A protein surface that mixes charged and nonpolar side chains poses a chemical problem: a binder has to cover the greasy parts while leaving each nearby charge with either a partner or access to water. The largely helical site studied here, on 7,8-dihydroneopterin aldolase from an Oscillospiraceae bacterium, is such a surface.

Target sequence: MEECETMTSDRIIIKGLEIFAHHGVLPEEKRDGQYFYLDIELSVDLSAASVSDELGDTINYDEVCRIAGEVMTASVYDLIEKAAGEVCTALLKAFPTVEQVDLTLRKPSAPVCRKVDYAAVRLVRGRI

The binder is a nanobody (VHH) of 125 residues, with this starting sequence: QVQLVESGGGSVQAGGSLRLSCAASGYPVIKMPIGWFRQAPGKEREGVAALFGLTDTTYYADSVKGRFTVSLDNAKNTVYLQMNSLKPEDTALYYCAAARRFGRLNIDPEEYDYWGQGTQVTVSA

Predicted complex (target, then binder):
Amino acid sequence: MEECETMTSDRIIIKGLEIFAHHGVLPEEKRDGQYFYLDIELSVDLSAASVSDELGDTINYDEVCRIAGEVMTASVYDLIEKAAGEVCTALLKAFPTVEQVDLTLRKPSAPVCRKVDYAAVRLVRGRI
Amino acid sequence: QVQLVESGGGSVQAGGSLRLSCAASGYPVIKMPIGWFRQAPGKEREGVAALFGLTDTTYYADSVKGRFTVSLDNAKNTVYLQMNSLKPEDTALYYCAAARRFGRLNIDPEEYDYWGQGTQVTVSA
Repeated sequence: MEECETMTSDRIIIKGLEIFAHHGVLPEEKRDGQYFYLDIELSVDLSAASVSDELGDTINYDEVCRIAGEVMTASVYDLIEKAAGEVCTALLKAFPTVEQVDLTLRKPSAPVCRKVDYAAVRLVRGRI
Repeated sequence: QVQLVESGGGSVQAGGSLRLSCAASGYPVIKMPIGWFRQAPGKEREGVAALFGLTDTTYYADSVKGRFTVSLDNAKNTVYLQMNSLKPEDTALYYCAAARRFGRLNIDPEEYDYWGQGTQVTVSA
């Protein structure tokens, strides 16, 4: 069996990042807004920081949250697929040492014909 | 502590062009919304253009659309304002500014936290 060694198993994890934004197809969604939630996993080698205890050897998760929130609110999109894609692209641009972004965008107030807890999309994006 | 230094101002005849630079230090400009503002004597500071590098989003005041372009050089940590077809009413002290946080990209001076000292642009008839 050929061993896969191209990506670290180390992750920085942000779960349940709450962001108020206006994404949606309906005019009232664009006007009124609603809460969205991001779950973010960044694949990044944490071996240096785990030894050094140096903030400069890792990624500041507060900065991750700030950038993700700003990207989510910088524009208004029809589709959460587009919004999620923009966040992934921005995080890869912002943090050059990140190998992969695994991101779920949840929309609890999605206007669907049945009651759901949320609609969501999950995108996995690397630098390849 | 972000520091911003504008340059590239000067005098030019109407119809001419100038390119302003906003060199930043202390934080990557691609990670912040950057705006260009101007203030003529006796007038309030007004927004001209803005850019957010992570999303490649731009916003322009109606008075400059089609004539001015913002851009970013991440390697130099610098934002540019290319000003074409200049008019005497473009005469002002031009500032760049950065925001740490905001909702949508905008040109409202109240939404910007860090400011440069400005560079003068004078357009003669």

All structures and binding effects below are model predictions, and experiments might show otherwise. Residues are numbered sequentially along each chain, without an antibody numbering scheme.

The nanobody begins with all three binding loops on the target: CDR1 near E63, R66, I67 and A94, CDR2 across I67, E70, V71, A90, K93 and A94, and CDR3 along R66 and T73. Each candidate makes one substitution in the parent sequence, meaning the best design so far, and is compared with it.

## Candidate 1: F102M

F102 in the binder's CDR3 only grazes the target's E70 and T73. With methionine in its place, computed binding goes up. The backbone of M102 hydrogen-bonds to E70, and the binder's K31 gains packing against the target's E63. A flexible side chain may let the loop settle more easily than a rigid ring does. F102M enters the parent sequence.

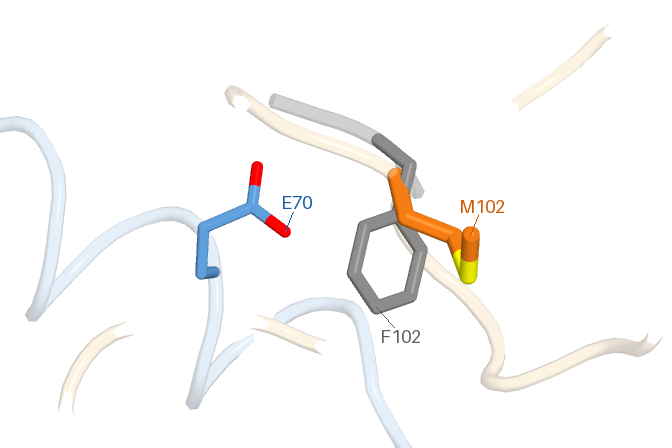
F102M beside the target's E70, with the old side chain in gray, the new one in orange and target residues in blue. Dashes in these pictures mark polar contacts in a single prediction; the description keeps to bonds found in a majority of the models.

## Candidate 2: Y27N

Y27 in CDR1 hydrogen-bonds to the target's E63 and R66 and packs against E63. Changing it to asparagine is predicted to impair binding. N27 makes no lasting contact, and although the binder's I30 now touches the target's K93, its K31 loses I67. Asparagine can form hydrogen bonds but is probably too short to reach tyrosine's partners. Y27 stays.

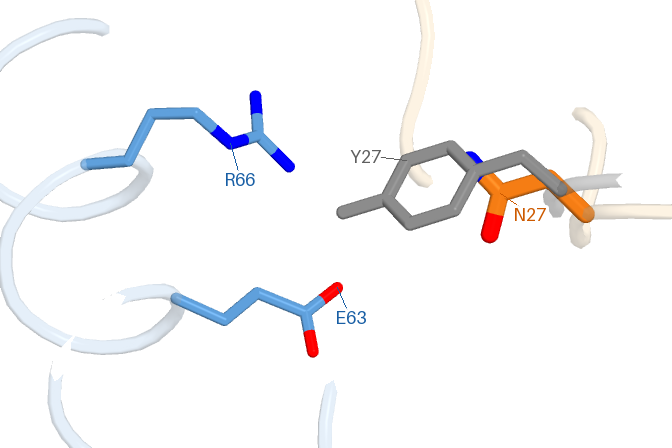
Y27N with the target's E63 and R66.

## Candidate 3: T57S

T57 in CDR2 brushes the target's S75, and serine would remove just its methyl group. The candidate ranks about the same. S57 has no persistent contact with the target, which suggests that the methyl contributes little at this edge of the interface. The parent sequence is unchanged.

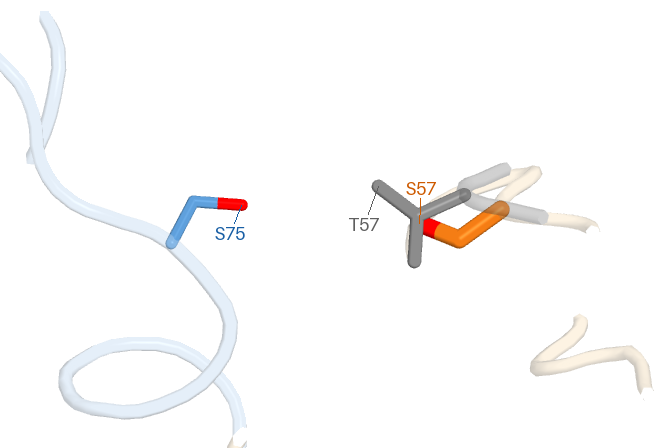
T57S near the target's S75.

## Candidate 4: T55D

The binder's T55, also in CDR2, rests against the target's V71. With aspartate here, the design is much less likely to bind, by the model. No reliable binding pose emerges, so there are no new contacts to read. A plausible cause is the cost of stripping water from a carboxylate beside a nonpolar valine, with the target's acidic E86 also nearby. T55 is kept.

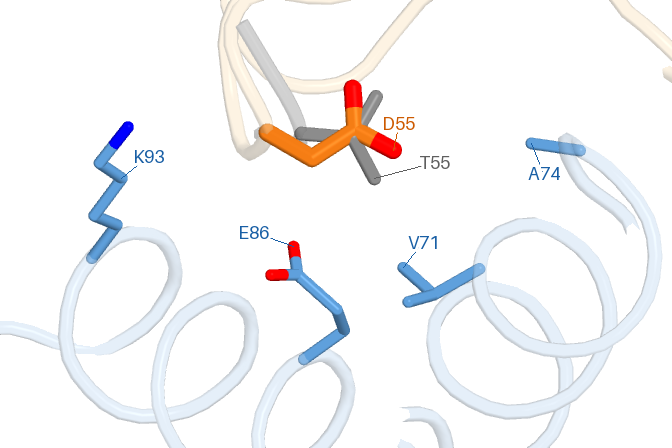
T55D laid onto the parent's pose, with the target's V71, A74, E86 and K93.

## Candidate 5: L105F

L105 in CDR3 makes only glancing contact with the target's A74. Phenylalanine at this position ranks better. F105 packs against A74 and forms a backbone-to-backbone hydrogen bond with the target's T73, as the binder's R104 did before.

Other contacts shift too. The binder's R100 gains a salt bridge to the target's D62, its R104 packs on H22, and its L54 takes over from G53 in bonding to K93, while its K31 loses the packing on E63. Better coverage of A74 may help, though the gain could be spread across these changes. The parent sequence now carries F102M/L105F.

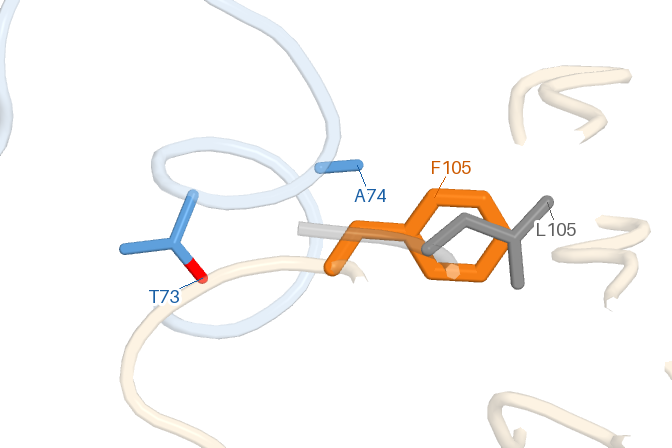
L105F with the target's T73 and A74.

## Candidate 6: M102F

The binder's M102 bonds through its backbone to the target's E70, and this substitution restores the original phenylalanine, now alongside F105. Computed binding goes down. F102 packs against the target's L17, C65, R66 and G69, and the binder's P33 reaches E70, but the hydrogen bond from position 102 and the salt bridge from the binder's R100 to D62 both disappear. The ring's extra packing seems to come at the expense of the loop's fit. Methionine, preferred in both backgrounds, remains.

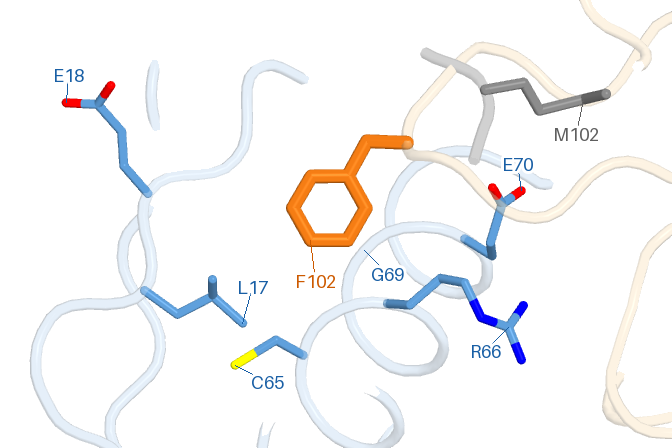
M102F, with the earlier binder laid onto the new pose and the target's L17, E18, C65, R66, G69 and E70 drawn.

## Candidate 7: F52Y

F52 in CDR2 lies against the target's E70, V71 and A74. Adding a hydroxyl to make tyrosine is predicted to impair binding severely. Y52 hydrogen-bonds to E70 and still packs on it, but leaves V71 and A74. Among other shifts, the binder's R100 loses its salt bridge to D62 and its packing on R66. The hydroxyl probably draws the ring off its nonpolar seat, a loss that the new hydrogen bond cannot repay. F52 is retained.

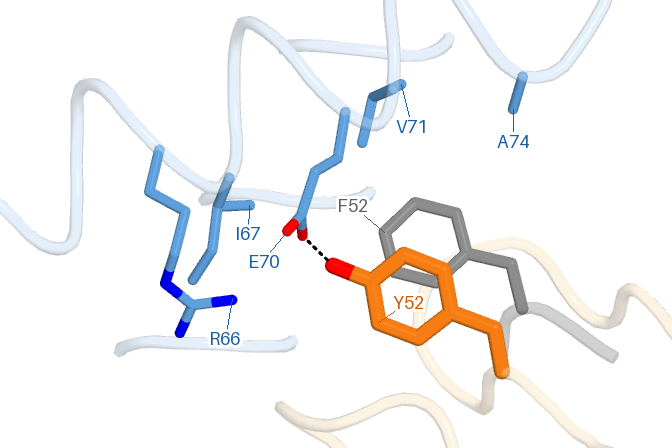
F52Y with the target's R66, I67, E70, V71 and A74.

## Candidate 8: F105I

The binder's F105 packs on the target's A74 and shares a backbone hydrogen bond with T73. Isoleucine leaves computed binding essentially level. I105 still covers A74 and bonds to its backbone, while the binder's R104 resumes the bond to T73 and some contacts from its L54 and R100 lapse. An aromatic ring thus appears unnecessary, provided the side chain sits well on A74. With no clear gain, the parent sequence keeps F105.

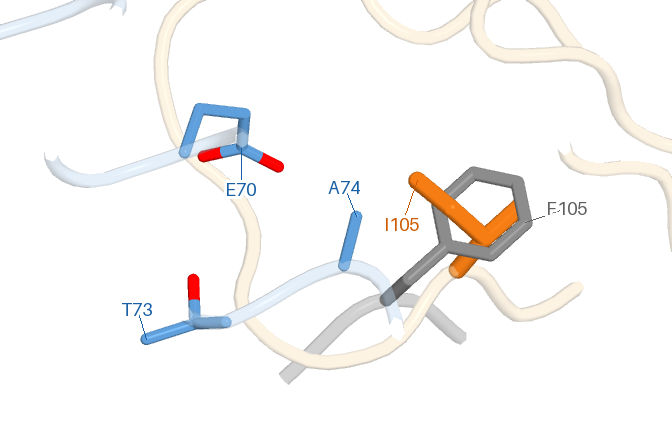
F105I with the target's E70, T73 and A74.

## Candidate 9: F52L

Here leucine replaces the binder's F52, the ring that spans the target's E70, V71 and A74. The candidate ranks far worse. L52 holds no stable contact, and in CDR3, R100 and R104 lose contacts with the target's D62, R66 and H22. Taken with the tyrosine result, this suggests that the spot needs both the reach of a flat ring and a nonpolar tip. Phenylalanine stays.

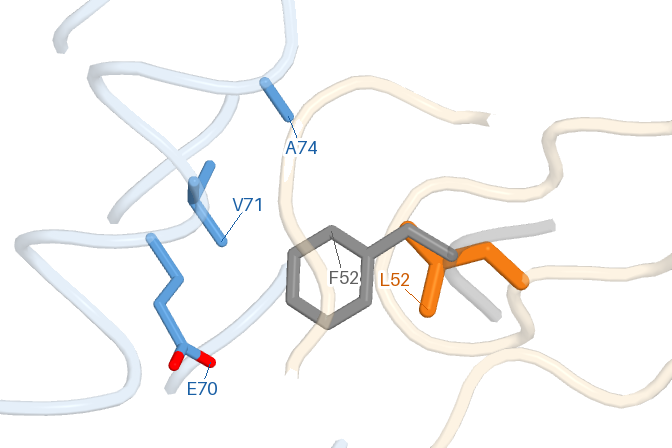
F52L with the target's E70, V71 and A74.

## Candidate 10: L54I

L54 in CDR2 packs against the target's I67, K93 and A94, and its backbone hydrogen-bonds to K93. On switching to its isomer isoleucine, computed binding drops sharply. I54 touches A90, K93 and A94 but loses I67 and the hydrogen bond, and the binder's R100 parts from the target's D62. Since size and greasiness barely change, shape is the likely cause: isoleucine branches closer to the backbone and may not extend to I67. L54 is kept.

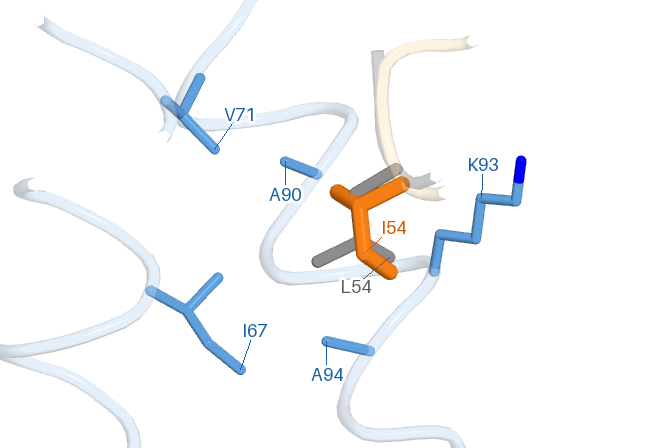
L54I among the target's I67, V71, A90, K93 and A94.

## Candidate 11: T55R

Arginine brings a long, positive side chain to the place where the binder's T55 meets the target's V71. The model finds this design far less likely to bind and cannot place it on the target with confidence. Because both charges fare badly here, simple charge repulsion is an unlikely explanation. The space beside V71 more probably calls for a compact, neutral residue, and threonine remains.

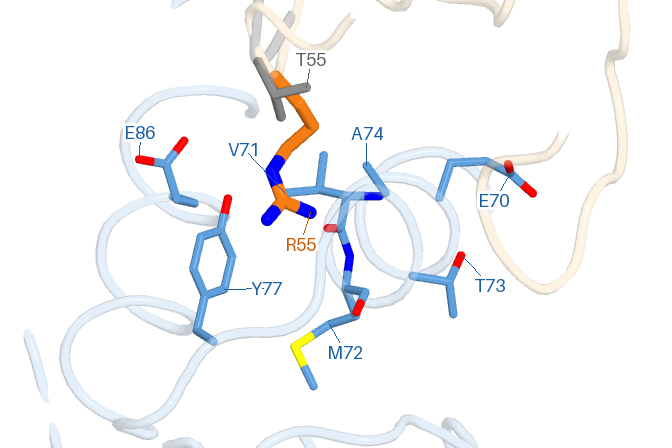
T55R laid onto the parent's pose, with the target's E70, V71, M72, T73, A74, Y77 and E86.

## Candidate 12: D56L

D56 in CDR2 forms a salt bridge with the target's K93. Leucine, similar in outline but uncharged, ranks much worse. L56 finds no regular partner, the binder's L54 loses its backbone bond to K93, and its R104 leaves the target's H22. The charge pair probably helps hold CDR2 in position, which a hydrocarbon side chain cannot do in the same way. D56 stays.

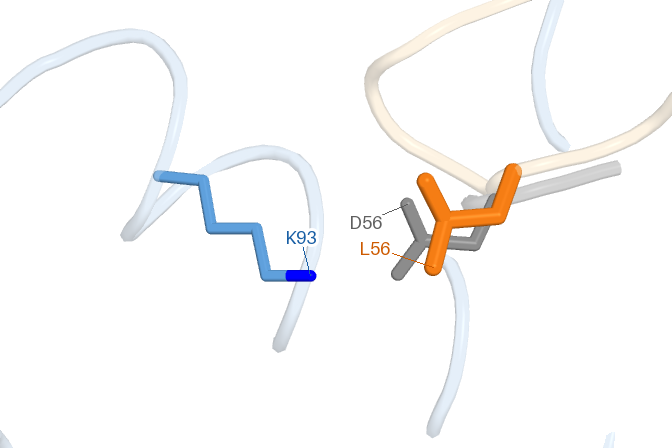
D56L beside the target's K93.

## Candidate 13: R101H

R101 in CDR3 has only a faint contact with the target's E70. Histidine here is predicted to make little difference to binding. H101 does hydrogen-bond to E70, but an exposed bond of this kind may merely replace one with water. The parent sequence keeps R101.

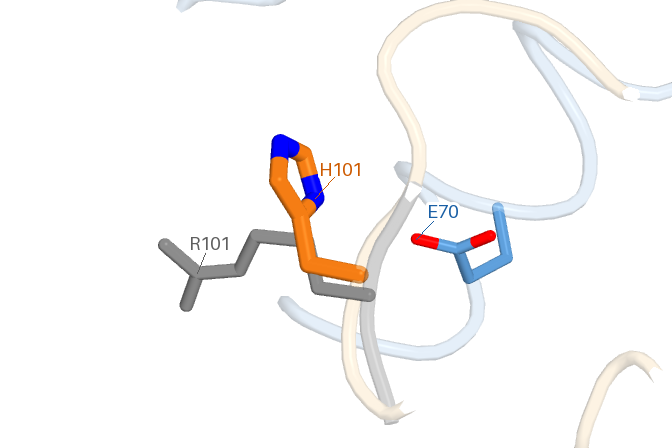
R101H beside the target's E70.

## Candidate 14: R100W

R100 in CDR3 forms a salt bridge with the target's D62. It also packs on the target's R66 and bonds to it through the backbone, which brings two positive charges close together. Tryptophan is predicted to improve binding.

W100 gives up the salt bridge but keeps both contacts with R66. Backbone hydrogen bonds also appear from the binder's G53, G103 and R104 to the target's K93, E70 and T73, respectively. The likely benefit is that a neutral ring, well suited to lying against arginine, removes the repulsion and lets the loop settle. R100W joins the parent sequence.

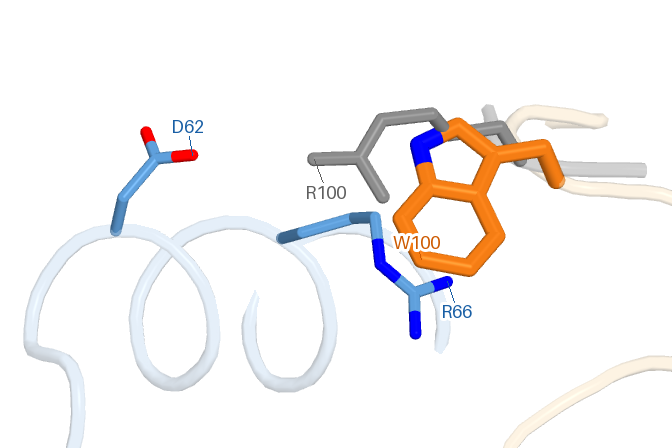
R100W with the target's D62 and R66.

## Candidate 15: K31Y

K31 in CDR1 forms a salt bridge with the target's E63, packs against I67 and A94, and hydrogen-bonds to the backbone of A94. With tyrosine, computed binding falls steeply. Y31 keeps the packing and gains a backbone bond to the target's R66, but loses both of lysine's polar contacts. The binder's L54 also comes away from I67 and A94, suggesting that the ring crowds this shared patch. New hydrogen bonds from the binder's T57 and F105 do not compensate, and K31 is retained.

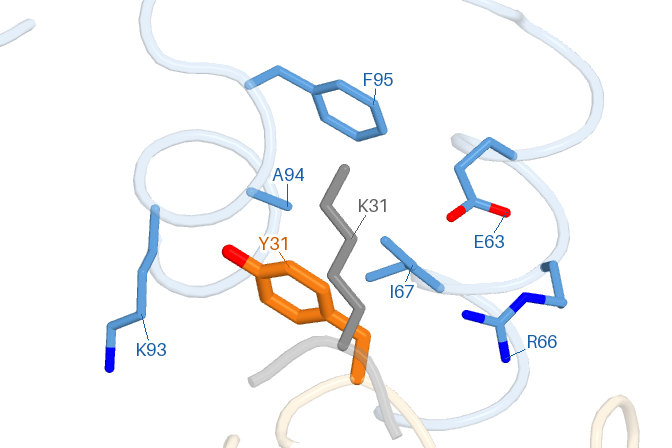
K31Y with the target's E63, R66, I67, K93, A94 and F95.

## Candidate 16: D56R

This substitution reverses the charge of the binder's D56, the salt-bridge partner of the target's K93. The candidate ranks far below the parent sequence, and the model settles on no convincing pose. Arginine would put a positive charge next to K93. Together with the leucine result, this points to a need for an acidic side chain, so D56 remains.

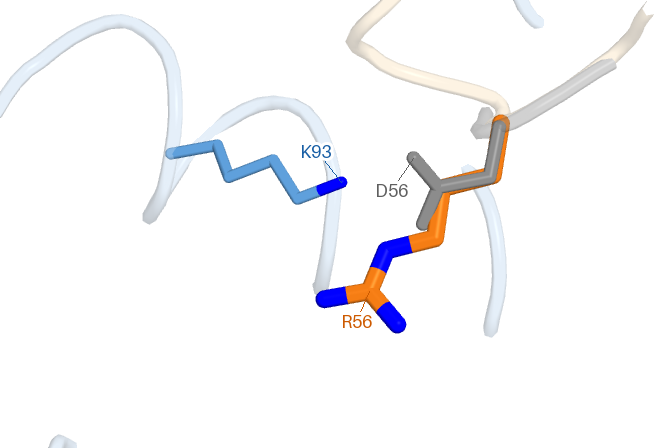
D56R laid onto the parent's pose, beside the target's K93.

## Candidate 17: Y27F

The binder's Y27 now both packs on and hydrogen-bonds to the target's E63 and R66. Phenylalanine keeps the ring and drops the hydroxyl. By the model, binding becomes much less likely. F27 has no sustained contact, and the binder's G103 and R104 lose their backbone bonds to the target's E70 and T73. Asparagine offers polarity without reach and phenylalanine reach without polarity, so the position appears to need both. Y27 is kept.

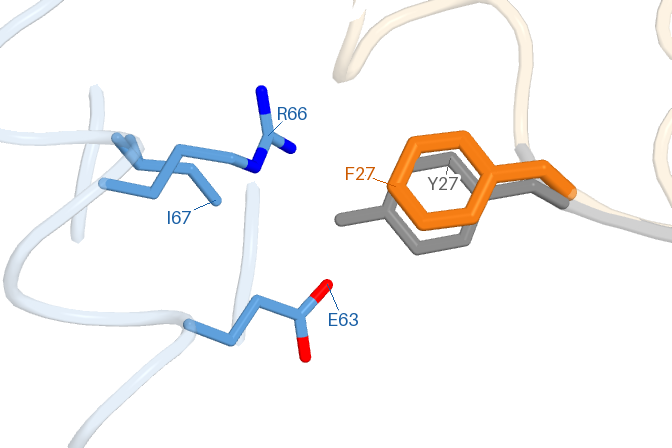
Y27F with the target's E63, R66 and I67.

## Candidate 18: K31L

Leucine replaces the binder's K31, which pairs with the target's E63, bonds to the A94 backbone and packs on I67 and A94. Computed binding goes down, though less than with tyrosine. L31 preserves the packing and makes a backbone bond to the target's R66, and the binder's L54 adds contact with V71. Both replacements lose the bonds to E63 and A94, which suggests that lysine's charged tip matters in addition to its hydrocarbon stem. K31 stays.

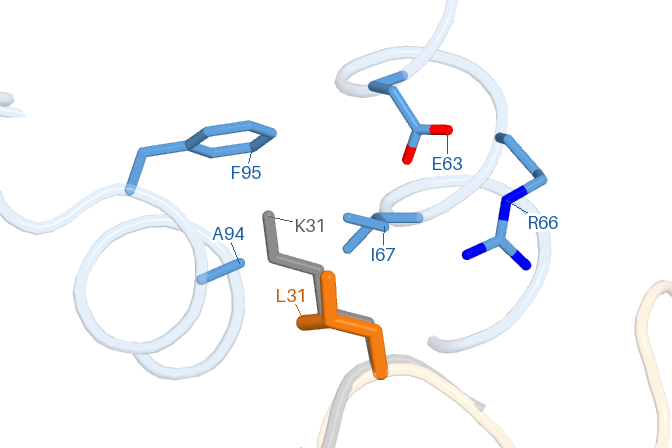
K31L with the target's E63, R66, I67, A94 and F95.

## The resulting design

The best design is candidate 14, which carries R100W/F102M/L105F, all in CDR3. It ranks far better than the starting nanobody, and its interface is predicted with confidence.

Final sequence: QVQLVESGGGSVQAGGSLRLSCAASGYPVIKMPIGWFRQAPGKEREGVAALFGLTDTTYYADSVKGRFTVSLDNAKNTVYLQMNSLKPEDTALYYCAAAWRMGRFNIDPEEYDYWGQGTQVTVSA

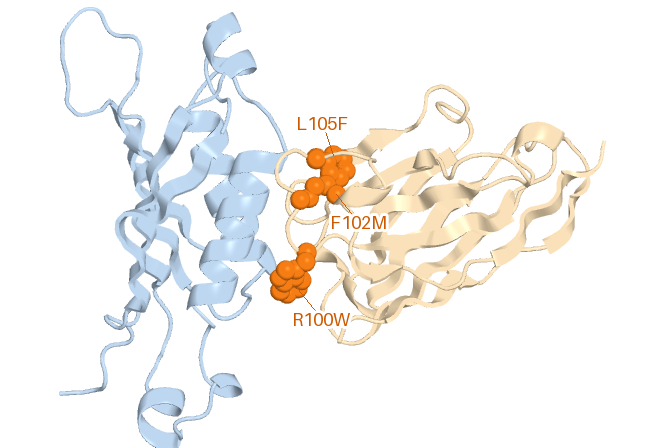
The whole final complex, with the target in pale blue, the binder in pale orange and the side chains that differ from the start as orange spheres.

## What this target wants from a binder

The predictions favor a closely fitted nonpolar center flanked by specific polar partners. In CDR2, that means phenylalanine at 52 across the target's E70, V71 and A74, leucine at 54 reaching I67, A90, K93 and A94, a compact, neutral threonine at 55 against V71, and aspartate at 56 opposite K93. In CDR1, tyrosine at 27 supplies a hydroxyl with the reach to meet the target's E63 and R66, and lysine at 31 pairs with E63 while covering I67 and A94.

CDR3 is more tolerant, and much of its contribution seems to come from backbone hydrogen bonds to the target's R66, E70, T73 and A74. The model prefers tryptophan at 100 against R66, flexible methionine at 102, and phenylalanine or isoleucine at 105 on A74. The substitutions tried at binder positions 57 and 101 matter little.

The predictions argue against either charge at 55, a positive charge facing the target's K93 or R66, and the removal of polar groups at 27, 31 or 56. They also discourage seemingly conservative swaps at 52 and 54, where an added hydroxyl or a shifted branch is enough to lower computed binding sharply.